Designing a nanobody against a Prunus threonine--tRNA ligase

A binder at this site must cover greasy side chains while accommodating the acids, bases and amides among them, and burying a polar group without a partner is costly. The target is threonine--tRNA ligase, mitochondrial 1-like, from Prunus, possibly a single domain of it. Nothing here is measured: all structures and effects on binding are computed.

Target sequence: VLLSVCLLYCWNTTKGNGPSGLVHVRQIVCPVSHTALPYALQVRDQLHQAGYYVDVDTSDKTIQKKVRQAQMAQYNYILVVGAEEVQNGQVSVRVRDKGDVTVMSMEGLLQHFKDQVEAFH

Starting nanobody: QVQLQESGGGLVQPGGSLRLSCIASGRTSSIDYIGWFRQVPGKERTFVSGILLPIGYTYYVNSVKGRFTISRDRAKNTVYLQMNSLKPEDTAVYYCAAEDYEYDATYWGQGTQVTVSS

Structure prediction before any mutation:
Amino acid sequence: VLLSVCLLYCWNTTKGNGPSGLVHVRQIVCPVSHTALPYALQVRDQLHQAGYYVDVDTSDKTIQKKVRQAQMAQYNYILVVGAEEVQNGQVSVRVRDKGDVTVMSMEGLLQHFKDQVEAFH
Amino acid sequence: QVQLQESGGGLVQPGGSLRLSCIASGRTSSIDYIGWFRQVPGKERTFVSGILLPIGYTYYVNSVKGRFTISRDRAKNTVYLQMNSLKPEDTAVYYCAAEDYEYDATYWGQGTQVTVSS
């Protein structure tokens, strides 16, 4: 489990980059409302089992405040889950500095991260 | 110092369509949310649909899902509400509202009347 997260960290280190060249991919799940929180935790758990560190915003802030704080904290991925996502087993994914969210299934999201790790070759 | 102007309301038959527009002007750089609300005389305003502008995430009240679509044109500072398959119970004054995160303020438009009747 920790090895997959370490791959991004270790890859940067093995290429001779010191701590200042470390690449850190940060992800956060933002439930739209309290009713989506159990699903948000399931999303985190599945990503965690695949070796990715993922935070969850468990606060009762509005979704606009959750997303704004995640952007200010410069998360690479903001994963939004509301009622539609809960019902359909999906995640709305925002990659930092890209356009609007893209909806993915949970399987599609895992494949996306796998593809990103492999693209470092 | 943000002004919102709605347009696109009118009279339409059941099953018809309308597109509402909300044009934002003034100091809009810290507006991060625009939503549509509606009000029937004698009742409180109720949420219809909203969009998180930085990431394009949209959401809807259950009664309009599949019939209404919120979208935006970034270049024109405009948010749209496409209303299809309109029903008499959709009759209301529709307002857009914008949230400004820098000044912790909410701005409202003047409203546009939508009337659905045969």

Numbering runs sequentially along each chain and follows no antibody scheme. Substitutions are always in the binder, and each mutant is built on the running best, initially the starting nanobody.

1. Q: Does changing isoleucine 55 to histidine and glutamate 99 to serine reduce predicted binding? A: Yes, sharply, and no reliable pose emerges. In CDR2, Ile55 lies against target Val67, Arg94 and Val101, with a backbone-to-backbone hydrogen bond to Val101. In CDR3, Glu99 hydrogen-bonds to target Gln64. This mutant alone cannot show which substitution does the damage.

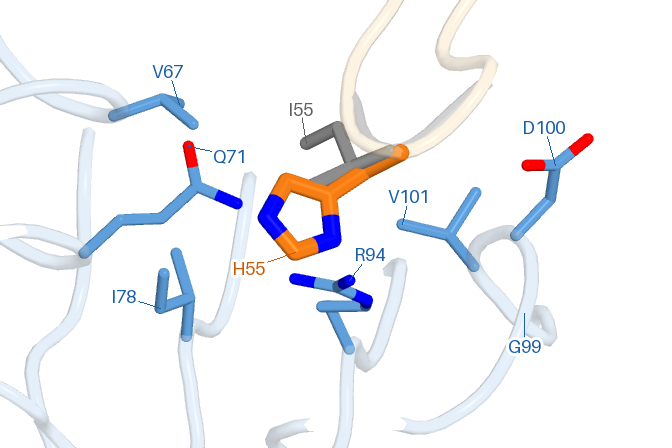
Isoleucine 55 to histidine, overlaid on the earlier pose near target Val67, Arg94 and Val101, with the old side chain gray, the new one orange and target residues blue. Only one of the repeated predictions is pictured each time, with dashes for its possible hydrogen bonds; only those that persist from model to model count as bonds in the text.

2. Q: Compare the tyrosine 59 to leucine mutant with the running best: which is predicted to bind more tightly? A: The mutant, which becomes the running best. CDR2's Tyr59 touches target Ile63, whereas Leu59 touches target Val32. Either side chain offers hydrophobic contact, so the exchange does not clearly explain the gain.

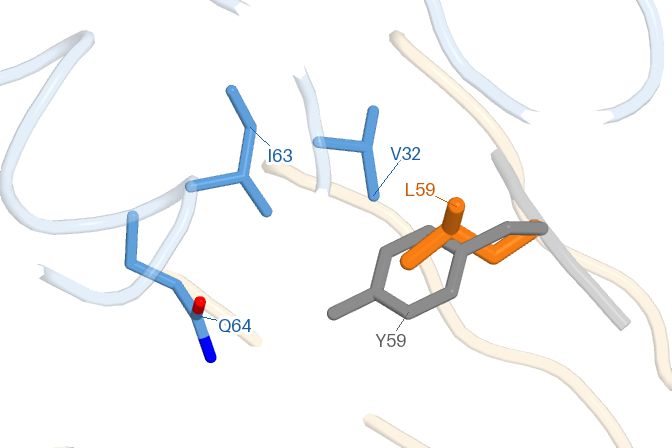
Tyrosine 59 to leucine, with target Val32, Ile63 and Gln64.

3. Q: Is isoleucine 55 to histidine, by itself, deleterious to predicted binding? A: Yes, severely. Even with Glu99 intact, the model cannot place the binder with confidence. A flat, polar ring probably fits poorly where isoleucine nestles against target Val67, Val101 and Arg94.

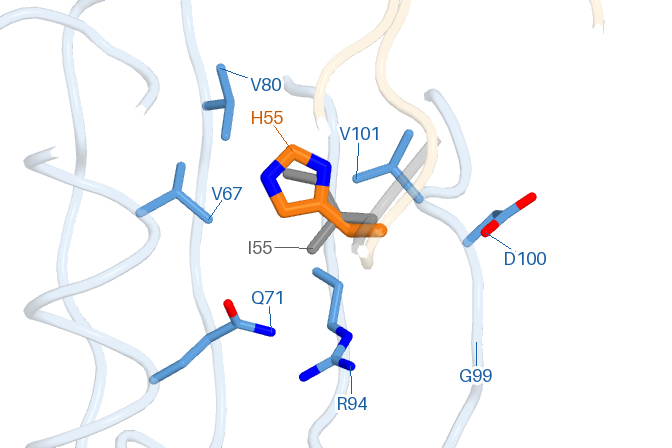
Isoleucine 55 to histidine, overlaid on the earlier pose near target Val67, Arg94 and Val101.

4. Q: Does glutamate 99 to tyrosine reduce computed binding? A: Yes, greatly, leaving no dependable pose. The substitution removes the carboxylate that hydrogen-bonds to target Gln64, and a bulky ring may be hard to accommodate in its place.

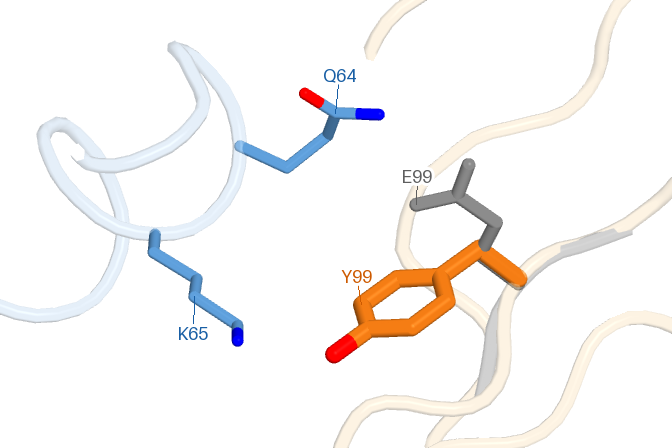
Glutamate 99 to tyrosine, overlaid on the earlier pose beside target Gln64 and Lys65.

5. Q: Which is expected to bind more tightly, the running best or a mutant with tyrosine 33 to arginine and isoleucine 55 to arginine? A: The running best, by far, and the mutant's placement is uncertain. CDR1's Tyr33 normally rests on target Gln64. Arg55 would bring positive charge close to target Val67 and Arg94, a plausible mismatch, but the substitutions' effects cannot be separated.

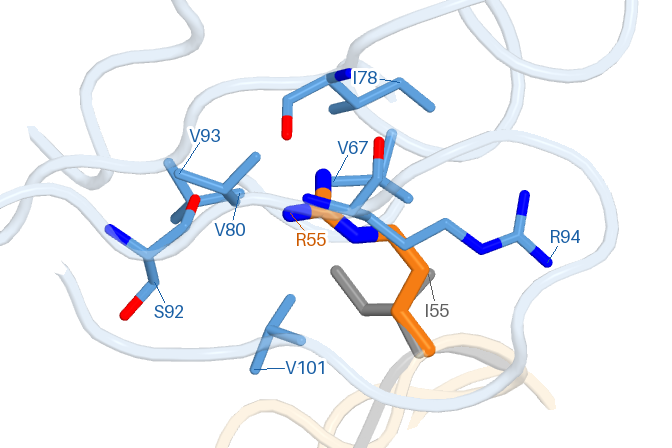
Isoleucine 55 to arginine, overlaid on the earlier pose near target Val67, Arg94 and Val101.

6. Q: Is tyrosine 101 to alanine deleterious to modelled binding? A: No, it is about neutral, and the running best keeps Tyr101. Both side chains touch target Arg68 from CDR3, suggesting that the aromatic ring contributes little.

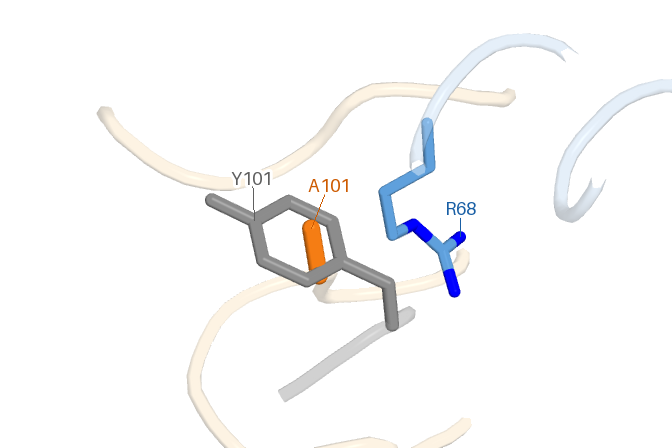
Tyrosine 101 to alanine, with target Arg68.

7. Q: Does combining leucine 59 to aspartate with tyrosine 101 to glutamine reduce predicted binding? A: Yes, heavily, and no convincing pose remains. Leu59 had met target Val32, and Tyr101 target Arg68. Since position 101 tolerates alanine, suspicion falls on placing a charge beside the valine, although neither substitution is tested alone.

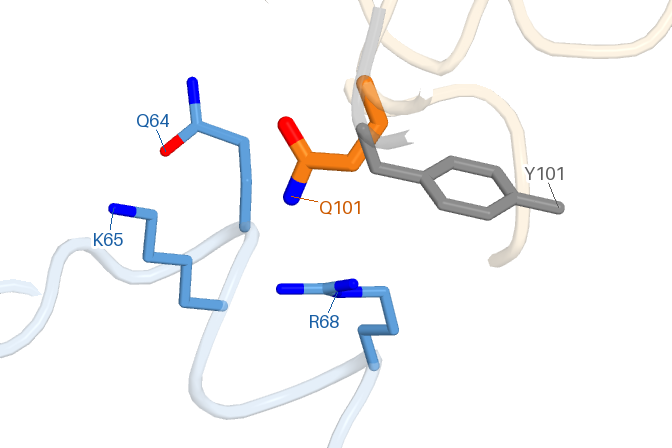
Tyrosine 101 to glutamine, with target Gln64, Lys65 and Arg68.

8. Q: Compare the leucine 52 to threonine mutant with the running best: which binds more tightly in the model? A: The running best, by a wide margin. CDR2's Leu52 covers Ile63, Gln64 and Val67 on a target helix, while the mutant has no trustworthy pose. Threonine is probably too short and polar to cover this patch.

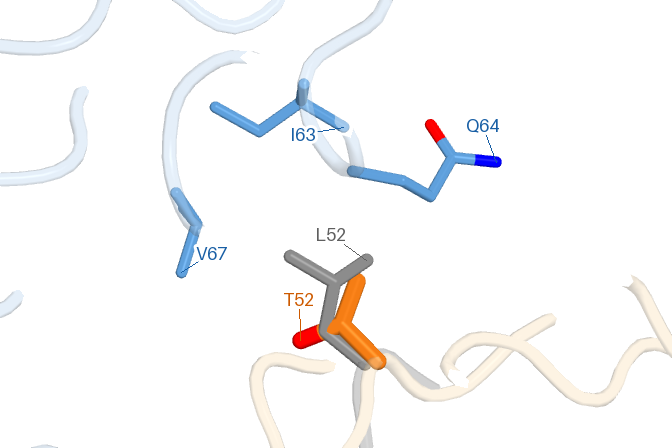
Leucine 52 to threonine, overlaid on the earlier pose near target Ile63, Gln64 and Val67.

9. Q: Is proline 54 to glutamate deleterious to predicted binding? A: No, it is advantageous, and Glu54 joins Leu59 in the running best. In CDR2, Pro54 only grazes target Gln71, Arg94 and Asp100. Glu54 forms a salt bridge with target Arg68 and a hydrogen bond with Gln71, so it likely helps by reaching polar partners that proline cannot satisfy. Binder Asp104 also gains a salt bridge with target Lys65.

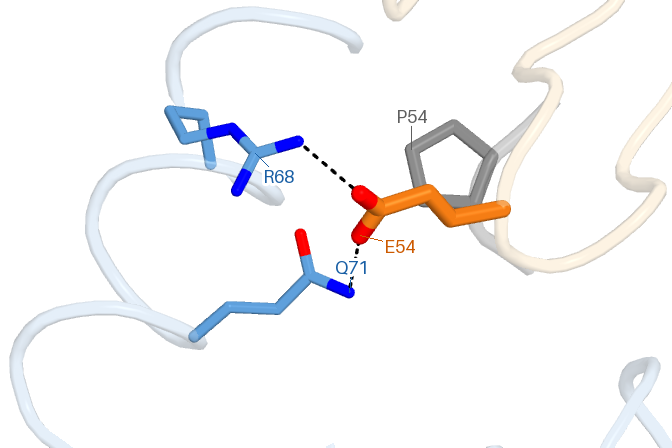
Proline 54 to glutamate, with target Arg68 and Gln71.

10. Q: Does leucine 52 to glutamate reduce expected binding? A: Yes, drastically, with no credible pose. Leucine's contact with target Ile63, Gln64 and Val67 would fall to a charged side chain. As with threonine, polarity seems unsuited to this largely hydrophobic spot.

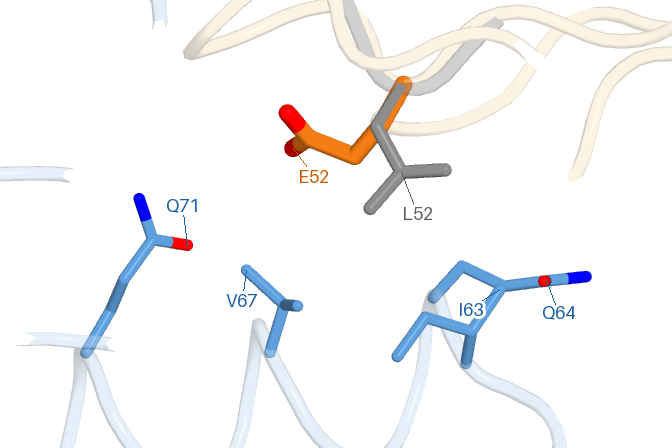
Leucine 52 to glutamate, overlaid on the earlier pose near target Ile63, Gln64 and Val67.

11. Q: Which is predicted to bind more tightly, the running best or a mutant with glycine 56 to asparagine and leucine 59 to tyrosine? A: The mutant, and both substitutions carry forward. CDR2's Gly56 hardly reaches target Asp100, whereas Asn56 sits against it. Leu59 by now touches target Val32 and Ile63, as does the restored Tyr59. Binder Asp32 gains contact with target Arg68, while framework Arg72 loses its salt bridge to Asp100. Asn56 is a tempting explanation, but its effect is not isolated.

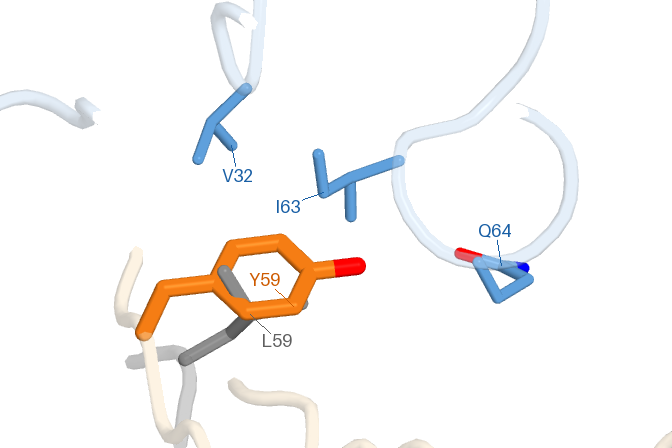
Leucine 59 to tyrosine, with target Val32, Ile63 and Gln64.

12. Q: Is tyrosine 59 to serine deleterious to computed binding? A: Yes, strongly. Tyr59 spans target Val32 and Ile63, but Ser59 makes no lasting contact, and binder Asp32 no longer packs against target Arg68. Position 59 appears to need a sizeable hydrophobic surface, which leucine and tyrosine both supply.

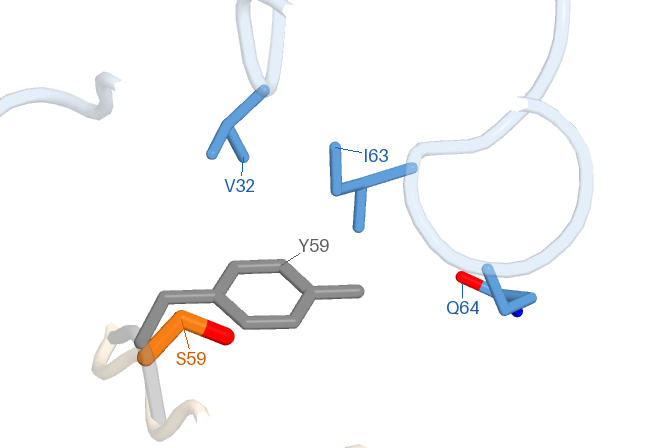
Tyrosine 59 to serine, with target Val32, Ile63 and Gln64.

13. Q: Does isoleucine 55 to valine reduce predicted binding? A: Yes, by a large amount. Val55 keeps contact with target Arg94 and Val101, including the backbone hydrogen bond, but no longer reaches Val67. Binder Asp32 also loses its packing against target Arg68. Valine is just one carbon smaller, so this position seems to demand precise shape as well as hydrophobicity.

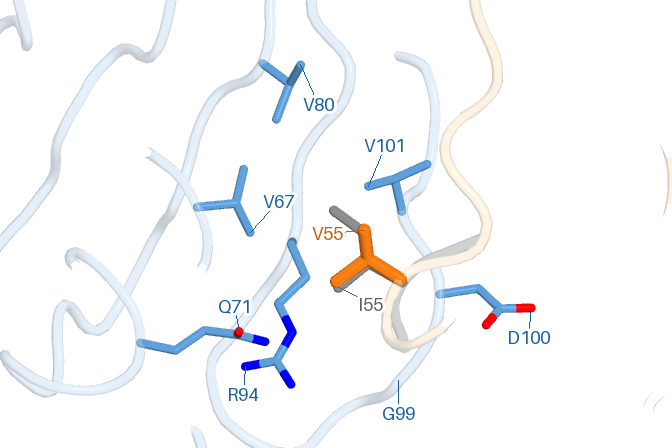
Isoleucine 55 to valine, with target Val67, Arg94 and Val101.

14. Q: Compare the tyrosine 57 to glutamate mutant with the running best: which is expected to bind more tightly? A: The running best, by far, and the mutant finds no reliable pose. CDR2's Tyr57 lies among target Val32, Val80, Glu85, Ser92 and Val101, hydrogen-bonding to Glu85 and the Gly82 backbone. Glutamate would remove the ring and probably repel Glu85.

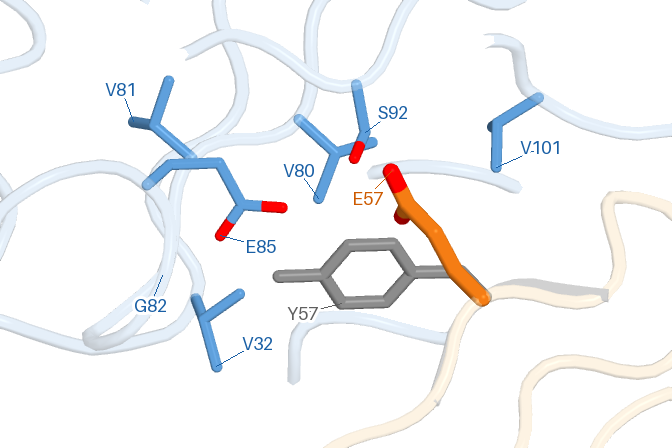
Tyrosine 57 to glutamate, overlaid on the earlier pose near target Val80, Gly82 and Glu85.

15. Q: Is aspartate 32 to glutamate, together with tyrosine 33 to asparagine, deleterious to modelled binding? A: Yes, very much so. In the running best, CDR1's Asp32 packs against and forms a salt bridge with target Arg68; Glu32 touches target Gln64 instead. Asn33 still meets Gln64, as Tyr33 does. Either the lost salt bridge or the missing ring could be responsible.

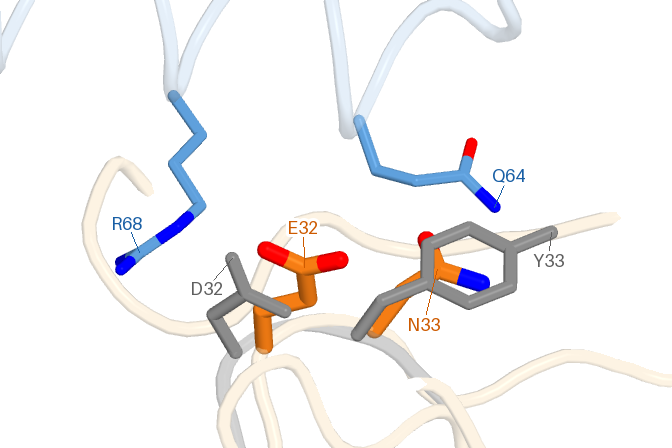
Aspartate 32 to glutamate and tyrosine 33 to asparagine, with target Gln64 and Arg68.

16. Q: Does tyrosine 57 to phenylalanine reduce predicted binding? A: Yes, steeply. Phe57 still touches target Val32, Val80, Glu85 and Ser92, but loses contact with Val101 and the hydrogen bonds to Glu85 and the Gly82 backbone. Binder Asp32 stops packing against target Arg68 too. Only the hydroxyl is removed, so its hydrogen bonds probably anchor the ring.

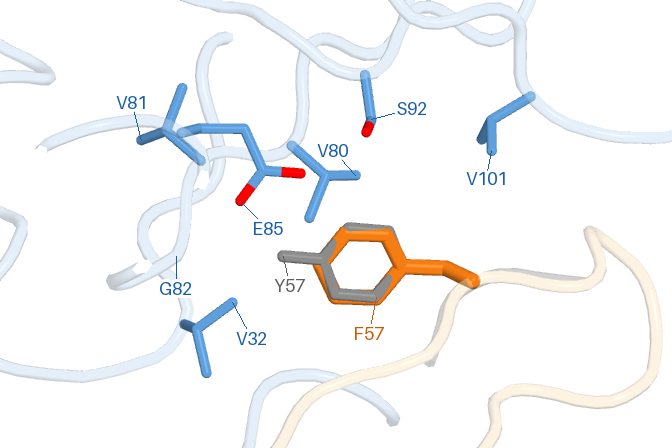
Tyrosine 57 to phenylalanine, with target Val80, Gly82 and Glu85.

The best design overall is mutant 11, predicted to bind far better than the starting nanobody. It differs by proline 54 to glutamate and glycine 56 to asparagine, position 59 having returned to tyrosine.

Final nanobody: QVQLQESGGGLVQPGGSLRLSCIASGRTSSIDYIGWFRQVPGKERTFVSGILLEINYTYYVNSVKGRFTISRDRAKNTVYLQMNSLKPEDTAVYYCAAEDYEYDATYWGQGTQVTVSS

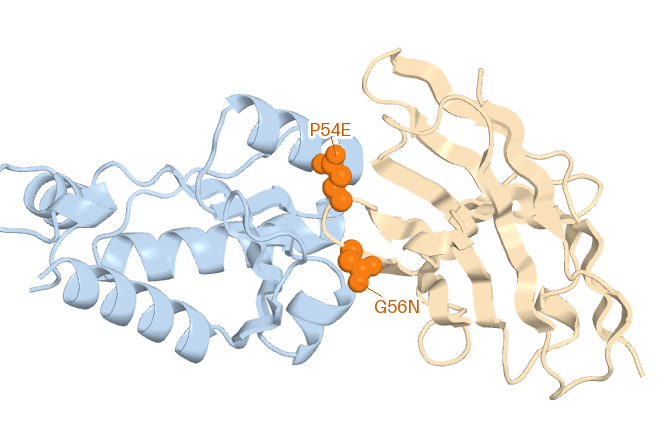
The whole final complex, with the target pale blue, the binder pale orange and side chains that differ from the start as orange spheres.

The predictions favor an interface centered on CDR2: leucine at 52 against target Ile63 and Val67, isoleucine at 55 between target Val67 and Val101, and a large hydrophobic residue at 59 over target Val32 and Ile63. At 57 they favor tyrosine, whose hydroxyl can engage target Glu85 and the Gly82 backbone.

Around this core, they favor matched polar partners: binder Glu54 for target Arg68 and Gln71, and binder Glu99 for target Gln64. Binder Asp32, Tyr33 and Asn56 belong to the favored design, though their individual worth is unresolved, while the ring at 101 looks dispensable. The modelled interface also includes salt bridges from binder Arg74, Lys65 and Asp104 to target Asp100, Glu84 and Lys65 respectively, none tested directly.

The predictions argue against small or polar replacements at binder positions 52, 55 and 59, an acid or a bare phenyl ring at 57, and tyrosine at 99. Charge appears welcome where it meets a complementary partner, and the hydrophobic core appears to need a close fit.